# Mutating a minibinder against a MarR family regulator

The target was a MarR family DNA-binding transcriptional regulator from Paraoerskovia marina.

Target sequence: MTTETTDAVGPHGGRTVDLLRALDEFARTQRDIGNRMAADLGLQRSTLTVLRILEREGSLPLGDLAAALRVDLSVASRHVNALVERGYVDREVCATDRRVRLLTLTGTGHATVRRISEVGAEIVAATFTSWTDTEIDDAVAVVTRVTEALQNA

Starting binder sequence: HESEDEKSDKSFIRFFLRVQAQLDRAMDKVQLYKEALEDDPEEREKKIKEVIKKFIKIIKEAMKAARNFPPEYRDLVEEFLEDRLDELEFLVQ

In silico complex, binder last:
């Protein structure tokens, strides 16, 4: 009958488990840092998310934002309305289709994204102050290799 | 070619990453609903309940599927699912 009944782990045994546990803890830590960054800037976490999406895309129809956030259009619309009211986001009419409203960052929105980036850089600088250049290089190499391996999974 | 052990590792890694993505997306959605629907508590609560139901279903399905893996992998899954459930409970307070 099948050989899978041995309950054997893979060729690396418990090391695969240790790796996945470490990666999961790393992901949770990154989320916690993001939450703290939002709080430090007086922002809701979802605001940080939307502003980063719009900074990356430049402009975006509401429907595409809803898809990126994985929520229905009505929820995305309400969230965008709040961001427009707070001065982070503008609506513009699409030049090629007047029925389409494009979402873009205001000057305040762009400045806020820059503050987010600055806070992130400060956290990194403070966290790794005692690390040598070699330790940083080693971390980059290992994380890069792991990332590439998982992208191919 | 791949050994049987290598195929088992790839199967488990793919399973774990898929469940992780599903649960993390669900938690992101809860966070978004809490924030985006502040002005409509009735709709907010309705949307969050829908996500919780799906989250619990994912947990139950993942627990069942974990029984097909060796004990060490299964222990990791159980620990991971328990942690995610605790995070959801904190998030929805």
């Amino acid at each position: 009958m099948t050989t899978e009944t041995t309950d054997a782990v893979g060729p690396h045994g418990g090391r695969t488990v240790d790796l996945l546990r470490a990666l999961d803890e790393f992901a949770r830590t990154q989320r916690d840092i993001g939450n703290r960054m939002a709080a430090d800037l007086g922002l809701q976490r979802s605001t940080l998310t939307v502003l980063r999406i719009l900074e990356r895309e430049g402009s975006l129809p509401l429907g595409d934002l809803a898809a990126a956030l994985r929520v229905d259009l009505s929820v995305a619309s309400r969230h965008v309305n709040a961001l427009v009211e707070r001065g982070y986001v503008d609506r513009e009419v699409c030049a090629t289709d007047r029925r389409v409203r494009l979402l873009t960052l205001t000057g305040t929105g762009h400045a806020t994204v820059r503050r987010i980036s600055e806070v992130g850089a400060e956290i990194v600088a403070a966290t790794f102050t005692s690390w040598t250049d070699t330790e940083i290089d080693d971390a980059v190499a290992v994380v890069t290799r792991v990332t590439e391996a998982l992208q191919n999974a | 070619h791949e050994s049987e052990d290598e195929k088992s590792d790839k199967s488990f890694i793919r399973f774990f990453l898929r469940v992780q993505a599903q649960l993390d997306r669900a938690m992101d959605k809860v966070q978004l609903y809490k924030e985006a629907l502040e002005d409509d508590p009735e709709e907010r609560e309705k949307k969050i309940k829908e996500v919780i139901k799906k989250f619990i279903k994912i947990i139950k399905e993942a627990m069942k599927a974990a029984r097909n893996f060796p004990p060490e992998y299964r222990d990791l899954v159980e620990e991971f699912l328990e942690d995610r459930l605790d995070e959801l409970e904190f998030l929805v307070q």

All structures and changes in binding were computed, and none was measured.

## 1. R14M and D83W

Binder R14 grazed target A153, and D83, in the third helix, formed a salt bridge with target R28. When R14M and D83W were modeled, the complex was destabilized. M14 remained peripheral, while W83 lay against R28 without pairing with its charge. The binder's neighboring R84 and E87 also lost salt bridges, suggesting a disturbed charge network.

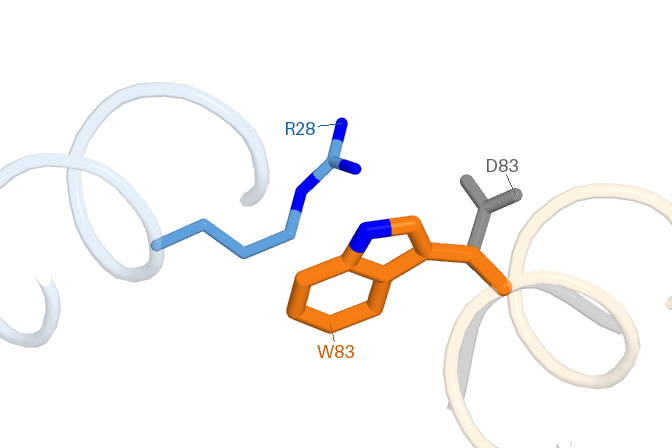
D83W beside target R28, with the old side chain in gray, the new one in orange and target residues in blue. In every panel, a dashed line is a polar contact in that particular model; the text follows the consensus of the predictions, so the two can differ.

## 2. K47E and R84Y

Binder K47 paired with target D72, while R84 paired with target D24 close to the positive R28 and R31. With K47E and R84Y, the binder was predicted to grip the target less well. E47 put a negative charge near D72, and Y84 touched only R28. Repulsion and lost salt bridges could both have contributed.

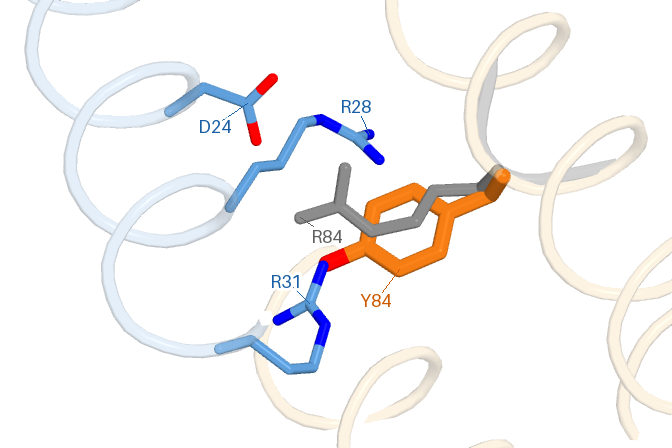
R84Y with target D24, R28 and R31.

## 3. I13L and R84P

Binder I13 rested on target T16, and R84 bridged to target D24. Predicted binding for I13L with R84P was far weaker than the baseline's. L13 shifted to target L20, and P84 made no lasting contact. Proline lacks the backbone hydrogen a helix needs, so it may have distorted the third helix.

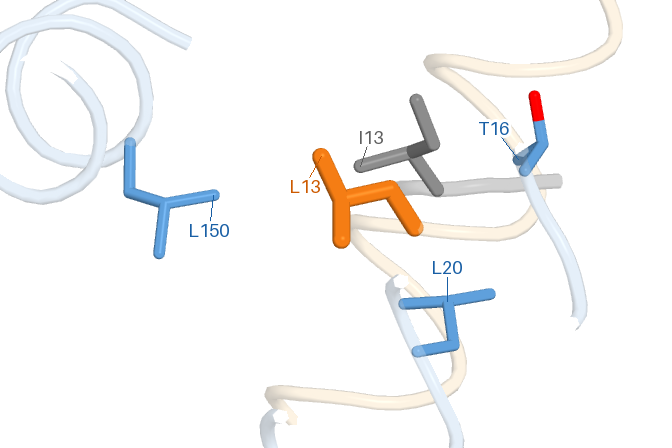
I13L with target T16, L20 and L150.

## 4. E4D and D40F

Binder E4 had no persistent contact, while loop residue D40 paired with target R78. E4D with D40F made little difference to computed binding. D4 stayed free and F40 lay against R78. Binder E43 formed a salt bridge with that arginine, possibly replacing the lost one.

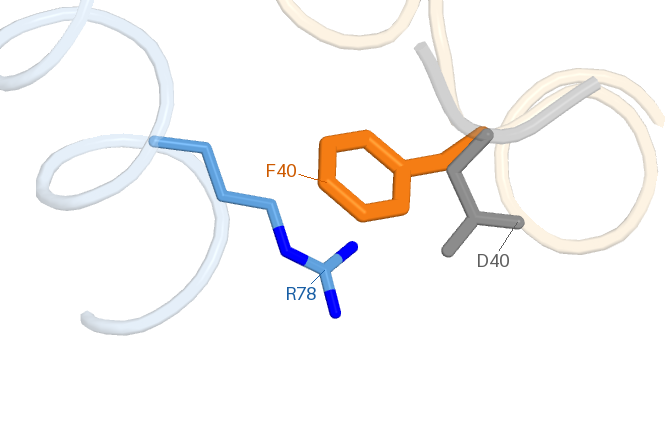
D40F beside target R78.

## 5. E43F and R84N

Binder E43 only brushed target R78, and R84 paired with target D24. E43F and R84N left predicted binding about the same. F43 settled against R78, while N84 disengaged. The bridge to D24 therefore appeared dispensable, although the new aromatic contact may have masked a cost.

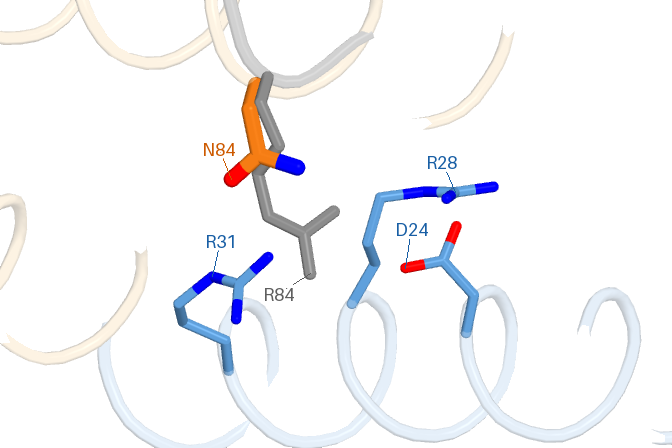
R84N with target D24, R28 and R31.

## 6. Q31L and R84D

Binder Q31 skimmed target R45, and R84 sat among target D24, R28 and R31. With Q31L and R84D, modeled binding deteriorated against the baseline. L31 contacted R45 and D84 paired with R28, but binder D83 lost R28 and binder Q20 lost its hydrogen bond to D24. The new acid may simply have competed with its neighbor.

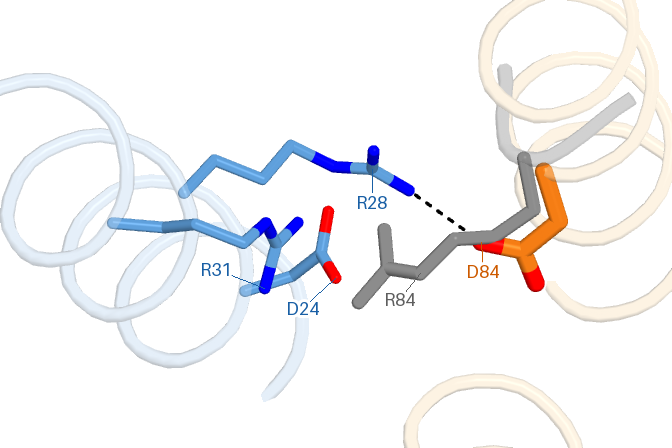
R84D with target D24, R28 and R31.

## 7. E38I and E87A

Binder E38 lightly touched target Q44 and R86, while E87 formed salt bridges with target R28 and R31. When E38I and E87A were modeled, the complex was essentially unaffected. Neither replacement engaged the target. The E87 bridges probably contributed little, as is common for charge pairs exposed to water.

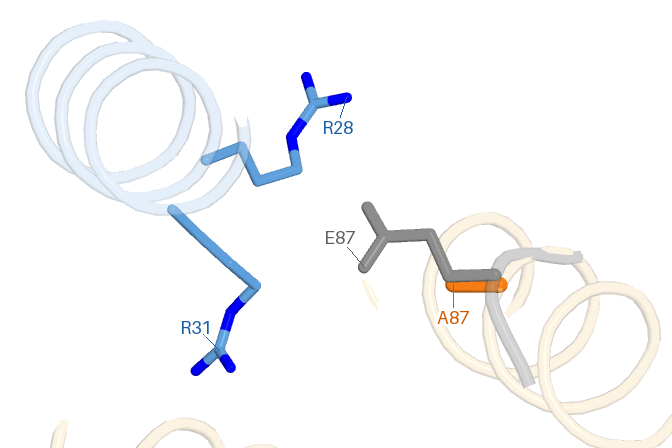
E87A with target R28 and R31.

## 8. E4G and D5G

Near the binder's N-terminus, E4 made no lasting contact and D5 lay against target G10 and P11. With E4G and D5G, the predicted grip was about the same. G4 remained free and G5 barely reached that loop, suggesting that neither original side chain mattered much.

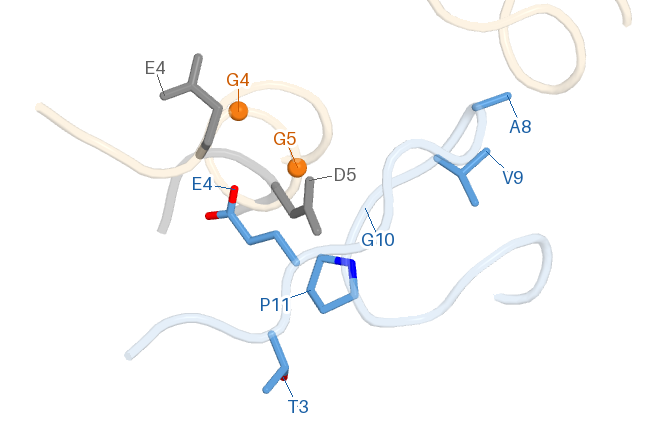
E4G and D5G near target A8, V9, G10 and P11.

## 9. E6Y and F12Y

Binder E6 touched target P11, and F12 touched target L20. Computed binding for E6Y with F12Y was essentially unchanged from the baseline. Neither tyrosine held a contact, but binder I13 moved against L20, which may have compensated.

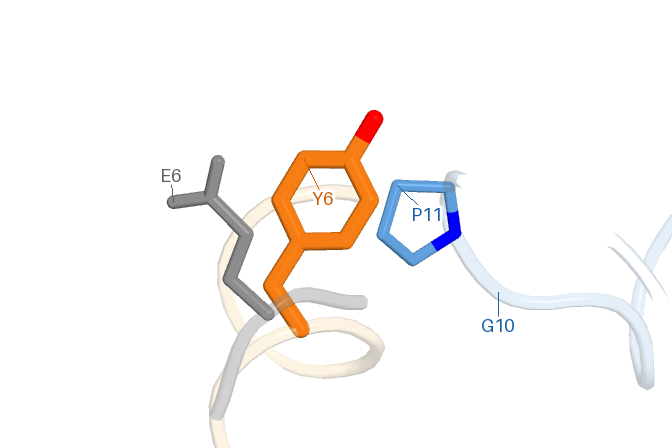
E6Y near target G10 and P11.

## 10. A36N and E72F

Binder A36 sat against target H79, and E72 against target V17. Together, A36N and E72F hurt predicted binding. N36 hydrogen-bonded to target S46 and H79, while F72 spread over target V9, G14 and V17. These added contacts did not explain the decline, though burying a polar amide or fitting a rigid ring can carry a cost.

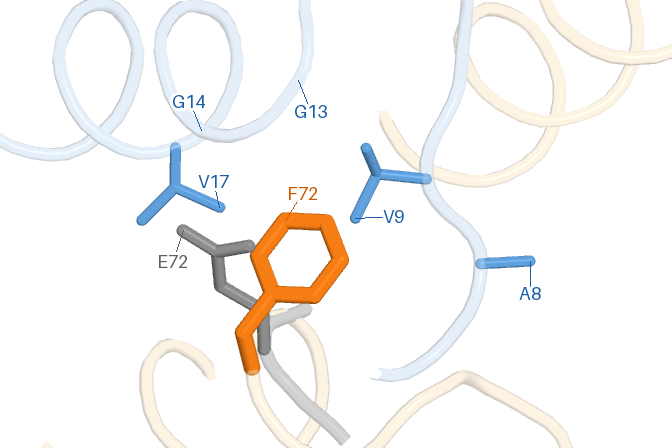
E72F with target V9, G14 and V17.

## 11. E35L and E79V

Binder E35 hydrogen-bonded to the backbone of target R45 and S46 and to the S46 side chain, while E79 paired with target R21. E35L and E79V weakened modeled binding. L35 touched target Q44 and H79, and V79 lost contact. Neither nonpolar side chain could reproduce the original polar interactions, the likely source of the loss.

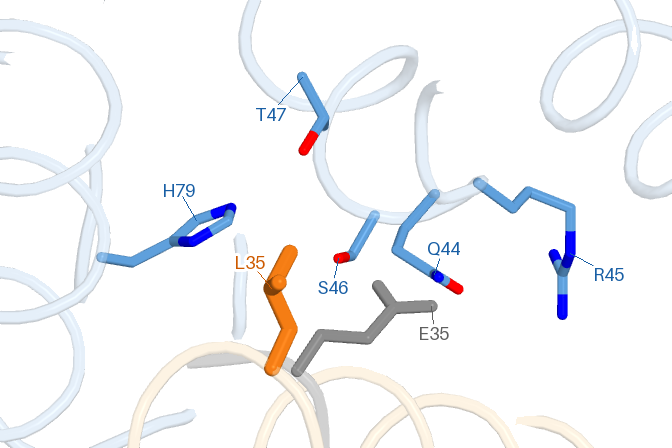
E35L with target Q44, R45, S46 and H79.

## 12. R25Q and K47H

Binder R25 lay against the similarly charged target R70, and K47 paired with target D72. With R25Q and K47H, predicted binding held steady against the baseline. Q25 still touched R70, and H47 met target V75. Relief of repulsion may have offset the lost bridge, or the reversed charge in step 2 may have mattered more than the bridge itself.

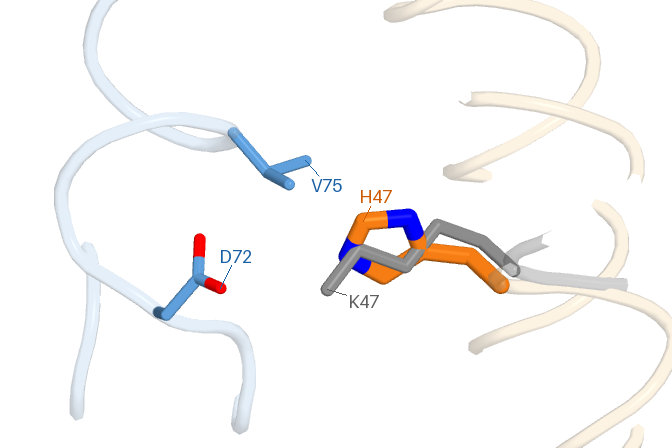
K47H with target D72 and V75.

## 13. D9E and L32F

Binder D9 hydrogen-bonded to the backbone of target G10, and L32 contacted target L69 and V71. When D9E and L32F were modeled, the complex was stabilized. The longer E9 hydrogen-bonded to target H12 and T16. F32 kept the leucine's partners and reached target S46, V75 and H79, apparently filling a largely hydrophobic pocket more completely. Either could have driven the gain, and both were carried into the new baseline.

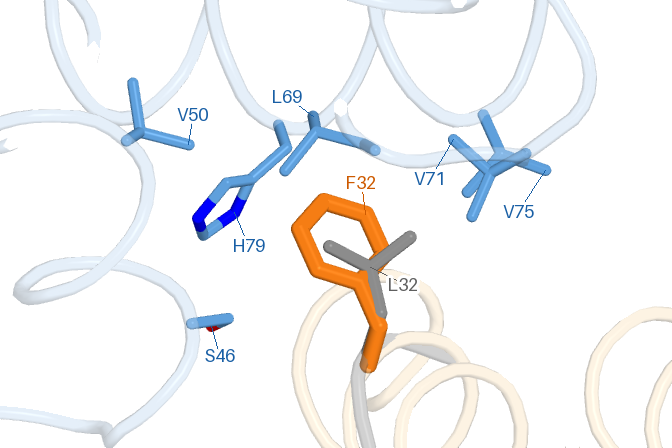
L32F among target S46, L69, V71, V75 and H79.

## 14. F16W and E72M

In the new baseline, binder F16 contacted target L20, and E72 contacted target V9. With F16W and E72M, the computed grip loosened. W16 also reached target D24 and M72 added target V17, but binder P70 and Y73 lost V9, and E9 lost its hydrogen bond to target H12. The replacements may have displaced the target's N-terminal loop.

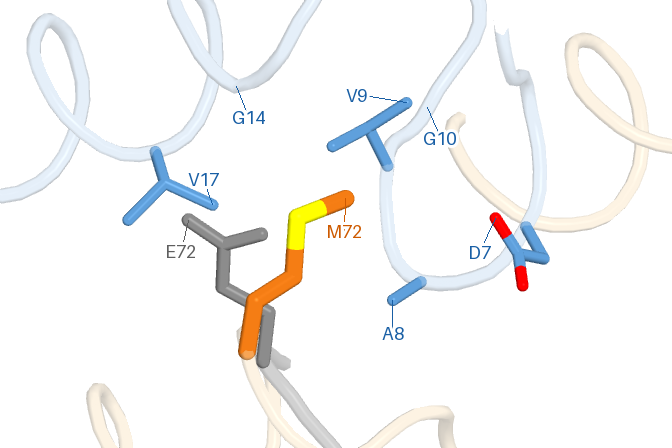
E72M with target V9 and V17.

## 15. F12A and D39H

Binder F12 rested on target L20, and D39 paired with target R78 in this baseline. Predicted binding for F12A with D39H was about unchanged. Both positions lost their contacts, and binder E9 loosened its hold on target H12 and T16. Together with step 9, this suggested that F12 was not an anchor.

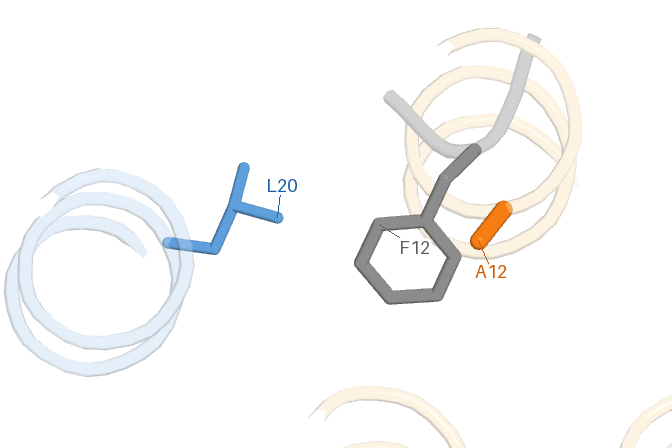
F12A near target L20.

## 16. A36G and D39L

Binder A36 touched target H79, and D39 bridged to target R78. The combination of A36G and D39L was predicted to hurt binding. G36 lost contact and L39 lay against R78, while binder L37 and D40 lost their target partners. Since step 15 tolerated losing the D39 bridge, glycine loosening the helix end was a plausible cause.

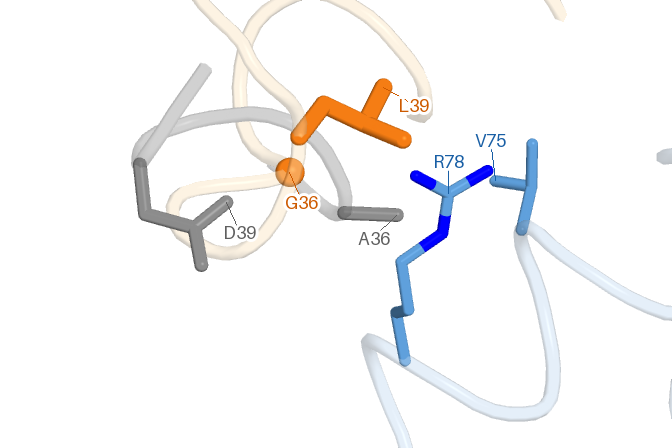
A36G and D39L with target V75 and R78, the old binder laid onto the new pose.

## 17. R25H and F32S

Binder R25 lay against target R70, and F32 occupied the pocket around target L69, V71 and V75. R25H and F32S weakened computed binding. H25 hydrogen-bonded to R70, but S32 only grazed L69 and V71. Because R25 had proved replaceable in step 12, the emptied pocket was the likelier cause.

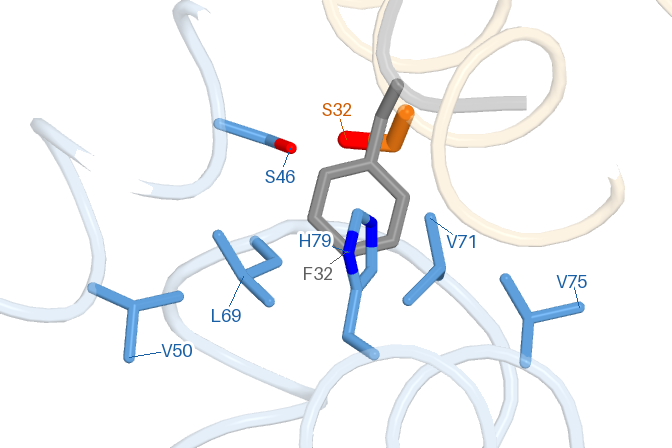
F32S among target S46, L69, V71, V75 and H79.

## 18. D24F and E72L

Binder D24 paired with target R31, and E72 touched target V9. With D24F and E72L, predicted binding improved over the baseline. F24 lay across target A27, R28 and R31, whose long arginine side chains can support an aromatic ring. L72 contacted target V9 and V17, and binder E9 gained contacts with target G10 and H12. Both mutations were kept. Phenylalanine and methionine at position 72 had also reached these valines in designs that fared worse, so hydrophobicity there did not by itself explain the gain.

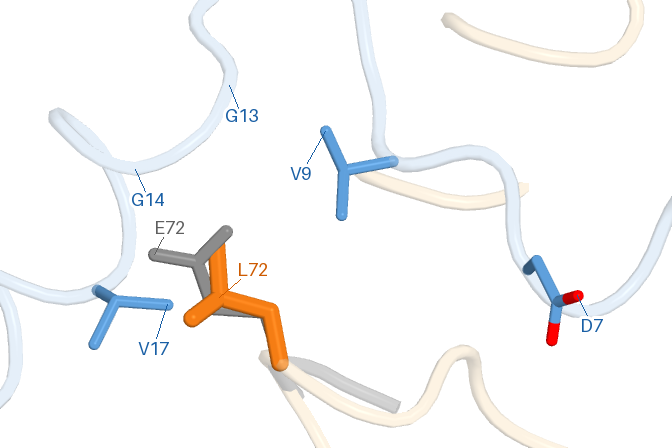
E72L with target V9 and V17.

## Final design and target preferences

The best design carried D9E, D24F, L32F and E72L. It was predicted to bind better than the start, with a confidently modeled interface.

Final binder sequence: HESEDEKSEKSFIRFFLRVQAQLFRAMDKVQFYKEALEDDPEEREKKIKEVIKKFIKIIKEAMKAARNFPPLYRDLVEEFLEDRLDELEFLVQ

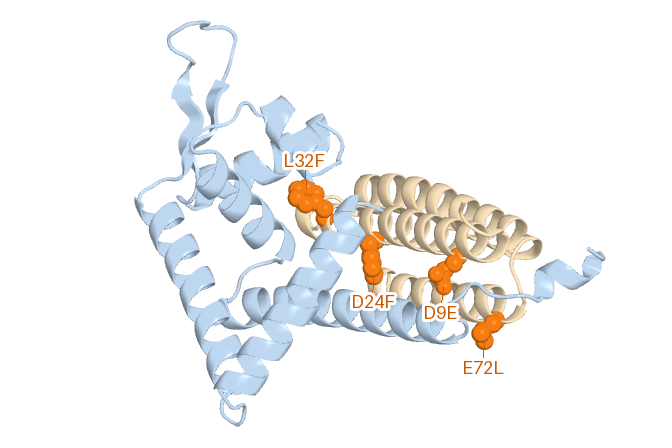
The final complex, with the target in pale blue, the binder in pale orange and side chains differing from the start as orange spheres.

Because mutations came in pairs, preferences at individual positions remained inferences. The predictions favored an aromatic side chain at binder position 32, filling the pocket around target L69, V71, V75 and H79, and another at 24, across target A27, R28 and R31. They also favored leucine at 72 against target V9 and V17, and glutamate at 9 reaching target H12 and T16.

Among the original binder residues, they supported keeping E35 for hydrogen bonds to target R45 and S46, A36 against target H79, and F16 against target L20. Acids at 79 and 83, facing target R21 and R28, also appeared worth retaining. Binder positions 4 to 6, 12 and 87 tolerated change.

The predictions argued against proline within the third helix, an acid at 47 facing target D72, glycine or asparagine at 36, and a small polar residue at 32. Extra contacts alone did not reliably improve modeled binding.